Biochemist: A helical surface crowded with glutamate and aspartate is awkward to bind, because covering a carboxylate strips away its water and something has to compensate. That is the problem posed by the small subunit of exodeoxyribonuclease 7 from Pseudomonadota.

The target sequence: MSEQSEAIAQMSFEAALKRLEEIVRKLESGEAPLDESIELYEEGERLKQQCEARLKAAQARIEKIQIGRDGQPAGTVPFDGE

The starting antibody Fv: VH: QVQLQESGPGLVKPSETLSLTCTVSGFSITFDALHWVRQAPGKGLEWLGVIYPGGGTVYNTPFTSRLTISVDTSKNQFSLKLSSVTAADTAVYYCARRSFPVLAHWGQGTLVTVSS VL: EIVLTQSPDFQSVTPKEKVTITCRASQSVGTNLHWYQQKPDQSPKLLIKHASTLESGIPSRFSGSGSGTDFTLTINSLEAEDAATYYCQQNDDVPRTFGQGTKLEIK

Structural biologist: Both the structures and the effects on binding are computed, not measured, and may be mistaken. H: and L: mark the antibody's heavy and light chains, and residues without a prefix are the target's. Numbering is sequential along each chain.

Biochemist: H:Pro101, in CDR-H3, only grazes Glu39. Could H:P101F give the antibody a tighter hold?

Structural biologist: No, the predicted hold is far looser than that of the starting design, our baseline. No reliable pose emerges, so the cause is unclear, though replacing a rigid proline may change the loop's shape.

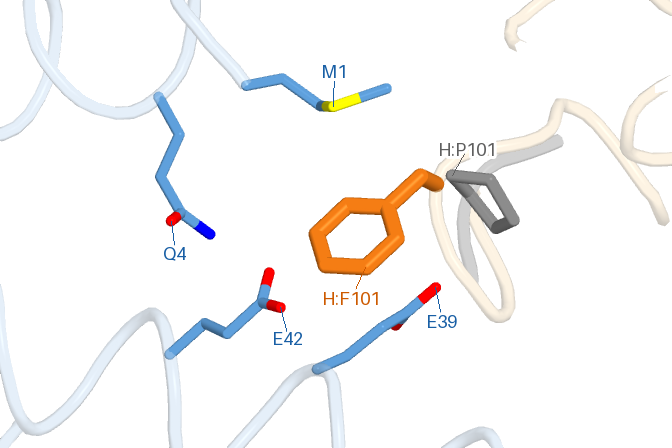
H:P101F near Met1, Gln4, Glu39 and Glu42, with the old side chain gray, the new one orange and target residues blue. Here and below, any dashes link polar atoms that lie close in one sampled model; the discussion ignores those that don't recur across predictions.

Biochemist: H:P101F/L:R96Y changes that same proline and also the CDR-L3 arginine that forms a salt bridge with Glu3. If these were the only differences from the baseline, would binding remain the same?

Structural biologist: No, it is predicted to fall sharply, and the candidate has no dependable pose. The phenylalanine is already damaging alone, so this says little about the arginine.

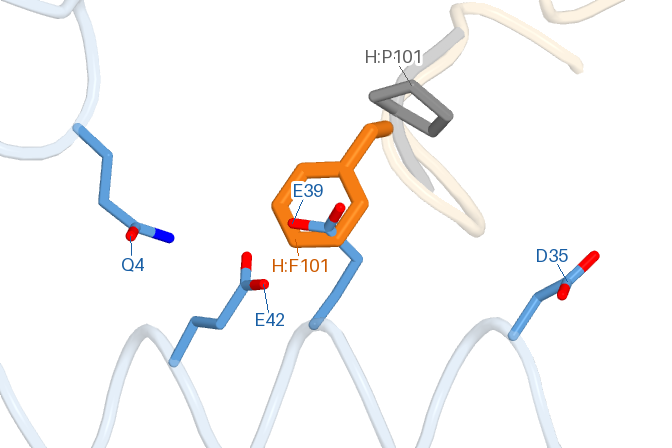
H:P101F near Gln4, Asp35, Glu39 and Glu42, with the candidate laid onto the baseline pose.

Biochemist: H:Asp32, in CDR-H1, makes no lasting contact. Is binding gained or reduced with H:D32H?

Structural biologist: Neither; predicted binding is about the same, and the baseline stays. The histidine rests against Glu36, and H:Tyr52 and H:Arg98 gain hydrogen bonds to Gln4. However, H:Phe31 loses its backbone hydrogen bond to Arg19, H:Pro53 leaves Arg19 and H:Phe100 leaves Glu36. The gains and losses may cancel.

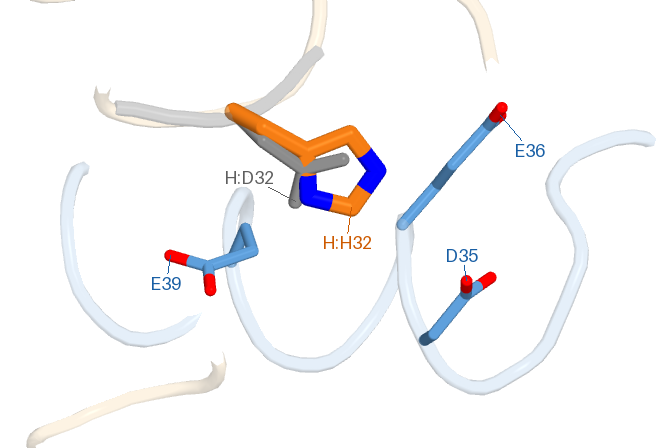
H:D32H near Asp35, Glu36 and Glu39, with the old binder laid onto the new pose.

Biochemist: Back to the arginine paired with Glu3. What happens with L:R96Y alone?

Structural biologist: Predicted binding gets much weaker, with no trustworthy placement of the antibody. Tyrosine can donate a hydrogen bond but carries no positive charge, so Glu3 probably loses a counterion it needs.

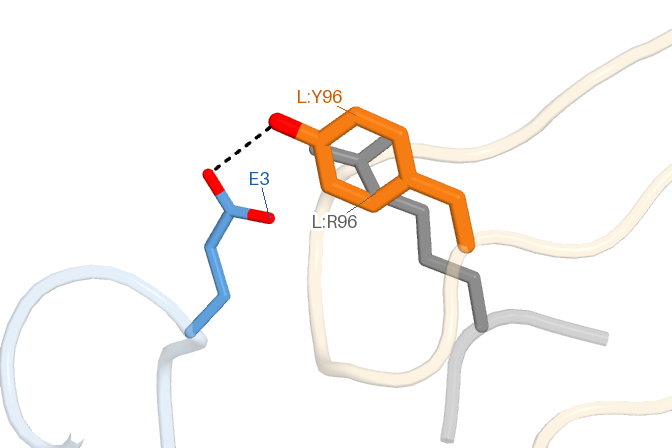
L:R96Y beside the target's Glu3.

Biochemist: H:Arg98, in CDR-H3, just brushes Gln4 and Glu43. How does H:R98A change affinity?

Structural biologist: It is expected to lower it, and the pose becomes uncertain. Such faint contacts hardly explain the loss, but a positive charge may help near this acidic surface even without a close partner.

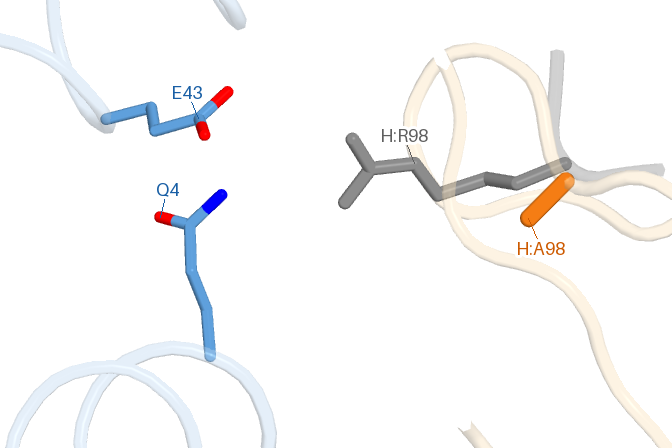
H:R98A with the target's Gln4 and Glu43.

Biochemist: In the same loop, H:Phe100 lies against Glu36, Glu39 and Leu40. Could H:F100N tighten the hold?

Structural biologist: No, the modelled hold stays similar, so the phenylalanine remains. Asparagine keeps only the Glu39 contact. Meanwhile H:Tyr52 leaves Glu3, meets Ile8 and Met11, and hydrogen bonds to Glu43, a rearrangement that may make up for the missing ring.

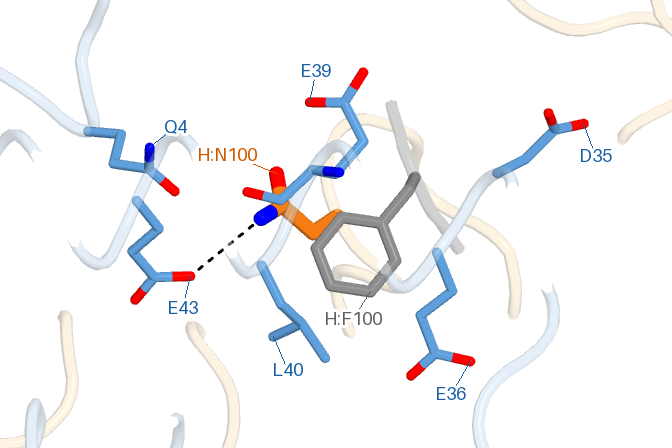
H:F100N among Gln4, Asp35, Glu36, Glu39, Leu40 and Glu43.

Biochemist: In CDR-L3, L:Asp93 scarcely reaches Met1, and L:Val94 sits against Glu3. With L:D93T/L:V94I as the only changes, would binding stay the same?

Structural biologist: No, it is predicted to decrease, and no clear pose is available. Isoleucine might crowd the start of the target's chain, but neither mutation can be blamed individually.

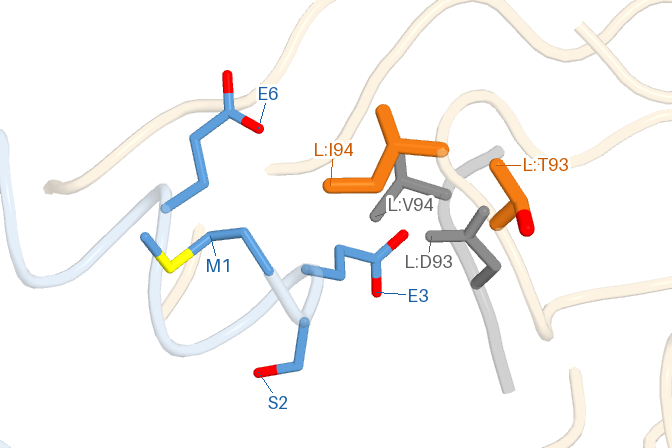
L:D93T/L:V94I near Met1, Ser2, Glu3 and Glu6.

Biochemist: H:His35, in CDR-H1, makes glancing contact with Glu3. Is binding gained or reduced with H:H35K?

Structural biologist: Greatly reduced, in the prediction, with no settled arrangement. Lysine near glutamate sounds attractive, but this position usually lies where the heavy and light domains meet, and a long, charged side chain may fit poorly there.

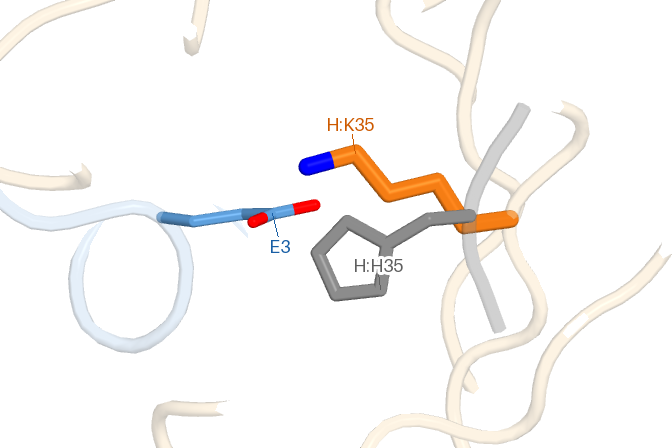
H:H35K beside the target's Glu3.

Biochemist: H:Tyr52, in CDR-H2, hydrogen bonds to Glu3 and lies across Glu3, Gln4 and Ala7. How does H:Y52I change affinity?

Structural biologist: The prediction is that it lowers it. The new contacts are uncertain, but isoleucine offers neither a hydroxyl nor a flat ring, and both plausibly suit this helix.

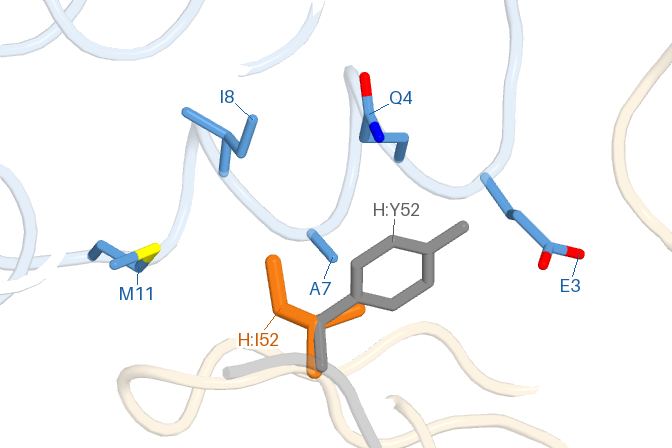
H:Y52I with Glu3, Gln4, Ala7, Ile8 and Met11.

Biochemist: H:Asp32 still has no regular partner, and H:Pro101 only skims Glu39. What happens if we go with H:D32H/H:P101F?

Structural biologist: Predicted binding improves, and this candidate becomes the baseline. H:His32 contacts Glu36 and hydrogen bonds to it. H:Phe101 lies over Ile38, Glu39 and Glu42, with a backbone hydrogen bond to Glu39. Salt bridges also appear from H:Arg97 to Asp35 and from H:Arg98 to Glu39. In exchange, H:Phe100 gives up its packing against Glu36 and Glu39, and H:Phe31 its hydrogen bond to Arg19.

Alone, the histidine is predicted to be neutral and the phenylalanine very harmful, so the benefit belongs to the pair. Perhaps histidine in place of a repelling aspartate lets this acidic helix settle where the ring and arginines can reach it.

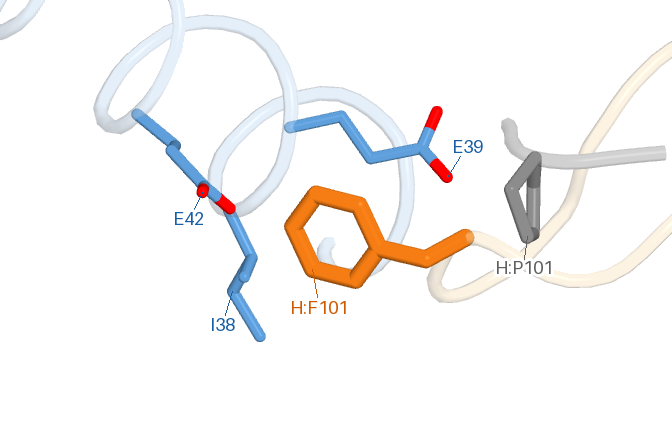
H:P101F with the target's Ile38, Glu39 and Glu42.

Biochemist: H:His32 now touches Glu36 and hydrogen bonds to it. Could H:H32K give a tighter hold?

Structural biologist: No, a far looser one is predicted, without a convincing pose. Positive charge alone appears insufficient. Histidine's compact ring may place a hydrogen bond donor where the longer lysine cannot.

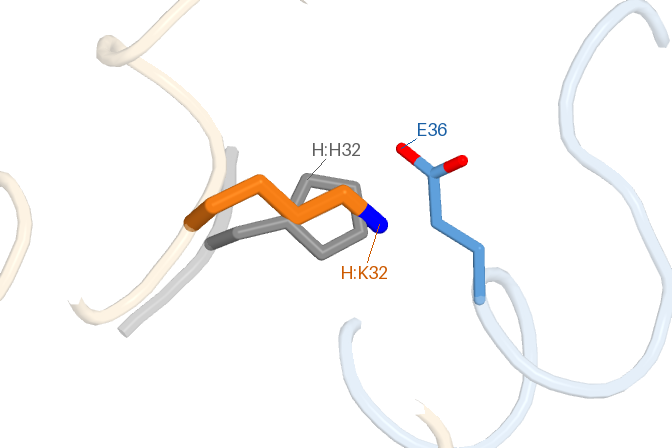
H:H32K beside the target's Glu36.

Biochemist: In this baseline, L:Asp93 has no persistent target contact. If L:D93S were the only difference, would binding remain the same?

Structural biologist: No, it is predicted to increase, and the serine joins the baseline. It makes no stable contact either, and L:Val94 loses its contact with Ser2, so the contacts don't explain the gain. Removing a negative charge near an acidic target may help. The earlier threonine also removes that charge, but it is branched and comes with L:V94I, either of which could mask a benefit.

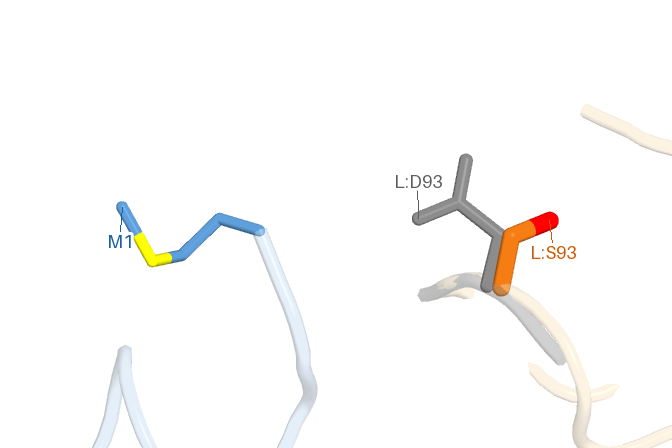
L:D93S with the target's Met1.

Biochemist: H:Phe101 covers Ile38, Glu39 and Glu42, with a backbone hydrogen bond to Glu39. Is binding gained or reduced with H:F101V?

Structural biologist: Heavily reduced, by prediction. Valine finds no lasting contact. Although H:Phe100 regains Glu39, H:His32 loses its hydrogen bond to Glu36, H:Arg97 its bridge to Asp35 and H:Val58 its contact with Glu3. With the histidine present, the ring's reach seems to steady the surrounding polar contacts.

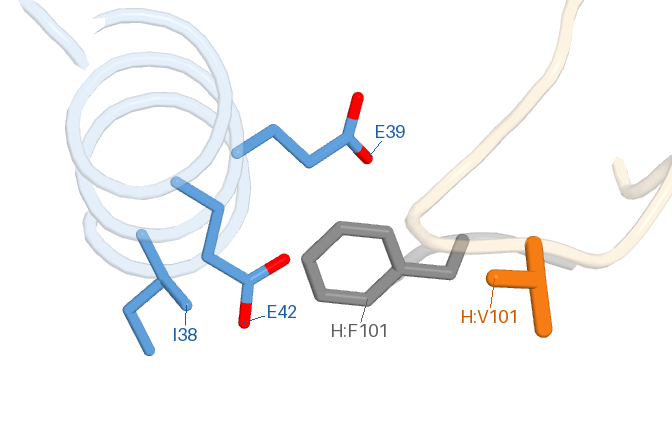
H:F101V near Ile38, Glu39 and Glu42.

Biochemist: H:Gly55, in CDR-H2, has no consistent contact with the target. What happens with H:G55V?

Structural biologist: Predicted binding improves greatly, making this the baseline. Valine nestles among Ala7, Ile8, Met11 and Arg19, probably covering a nonpolar patch that glycine leaves open. H:Phe31 also gains Glu22 and L:Val94 gains Glu6, while H:Pro53 loses its packing against Arg19 and H:Thr57 its backbone hydrogen bond to Gln10.

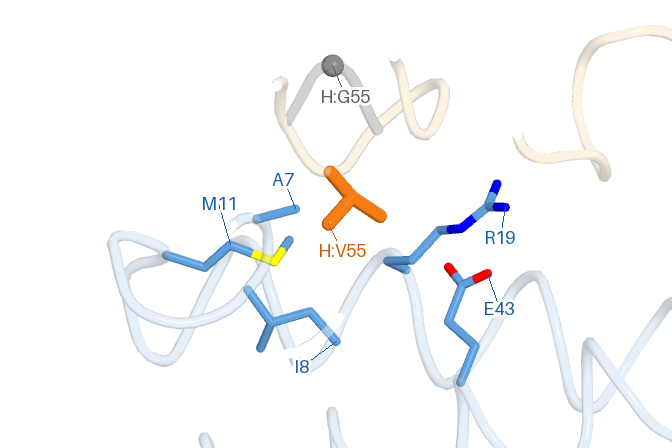
H:G55V near Ala7, Ile8, Met11, Arg19 and Glu43, with the old binder laid onto the new pose.

Biochemist: H:Phe31, in CDR-H1, rests on Glu22, Lys26 and Leu40. How does H:F31E change affinity?

Structural biologist: It is expected to lower it severely, and the antibody has no definite placement. Glutamate could in principle pair with Lys26, but it probably sacrifices nonpolar packing and brings another negative charge close to Glu22.

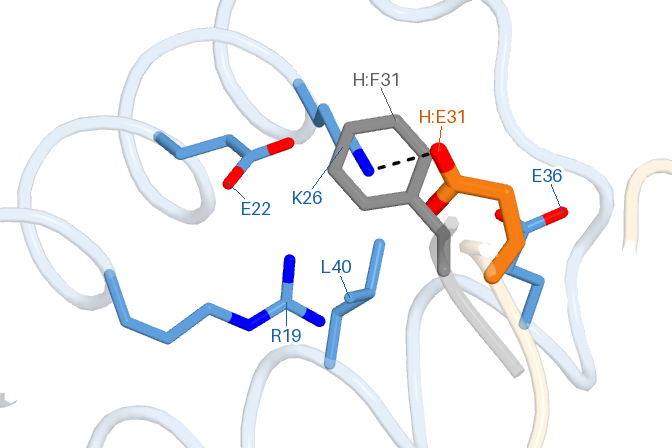
H:F31E among Arg19, Glu22, Lys26, Glu36 and Leu40.

Biochemist: H:Arg97, in CDR-H3, pairs with Asp35, while L:Val94 touches Ser2, Glu3 and Glu6. Could H:R97H/L:V94Y tighten the hold?

Structural biologist: No, the computed hold is much looser and the pose unresolved. A shorter, mostly neutral histidine may lose the salt bridge, and tyrosine may be too bulky, but their effects can't be separated.

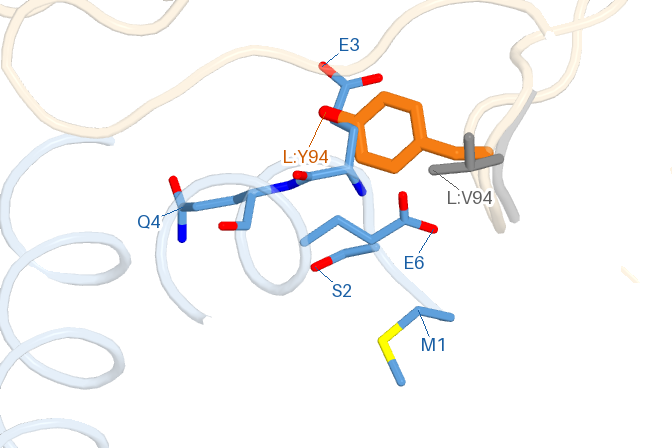
L:V94Y near Met1, Ser2, Glu3, Gln4 and Glu6, with the candidate laid onto the baseline pose.

Biochemist: H:H32F/H:R97G replaces the histidine bonded to Glu36 and the arginine paired with Asp35. With only those differences, would binding remain the same?

Structural biologist: No, a large decrease is predicted, with no reliable pose. Neither new residue can supply the old side chain's polar bond, and glycine may also loosen CDR-H3. Either mutation, or both, could be responsible.

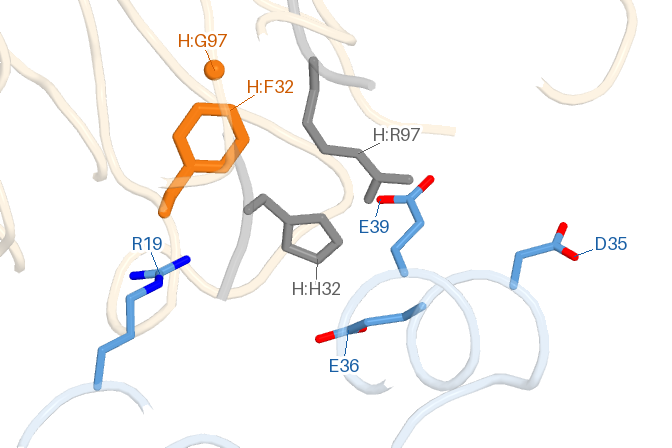
H:H32F/H:R97G with Arg19, Asp35, Glu36 and Glu39.

Biochemist: Which candidate comes out best overall?

Structural biologist: The one carrying H:D32H/H:G55V/H:P101F/L:D93S, which is predicted to bind far better than the starting design.

Its sequence: VH: QVQLQESGPGLVKPSETLSLTCTVSGFSITFHALHWVRQAPGKGLEWLGVIYPGVGTVYNTPFTSRLTISVDTSKNQFSLKLSSVTAADTAVYYCARRSFFVLAHWGQGTLVTVSS VL: EIVLTQSPDFQSVTPKEKVTITCRASQSVGTNLHWYQQKPDQSPKLLIKHASTLESGIPSRFSGSGSGTDFTLTINSLEAEDAATYYCQQNDSVPRTFGQGTKLEIK

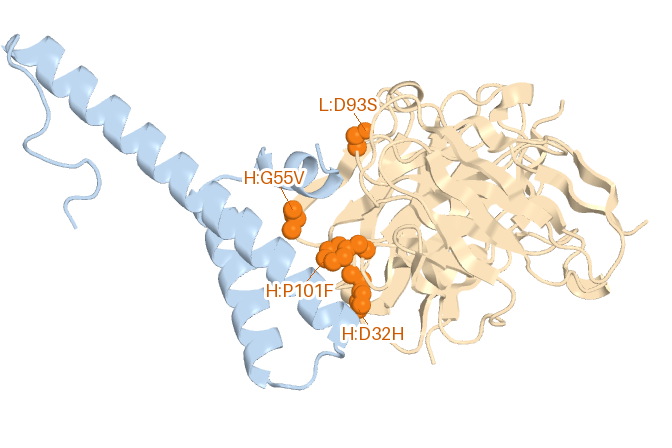
The whole final complex, with the target pale blue, the binder pale orange and side chains that differ from the start as orange spheres.

Biochemist: So what does this target want from a binder?

Structural biologist: The predictions favor well-placed partners for its carboxylates: L:Arg96 and H:Tyr52 for Glu3, H:Arg97 and H:Ser99 for Asp35, H:His32 for Glu36, and H:Arg98 for Glu39. They also favor nonpolar cover, with H:Val55 on the patch around Ile8 and Met11, H:Phe31 against Lys26 and Leu40, and H:Phe101 over Ile38, provided H:His32 accompanies it. In CDR-L3, they prefer a small, neutral L:Ser93 beside L:Val94. H:Phe100 looks more forgiving, at least in the starting design.

They argue against acidic side chains at H:31 or L:93, removing the interface arginines, and trading the rings at H:52 or H:101 for smaller aliphatic groups. Lysine at H:32 or H:35 is strongly disfavored too, which suggests that even on this acidic surface, positive charge helps only where the side chain fits.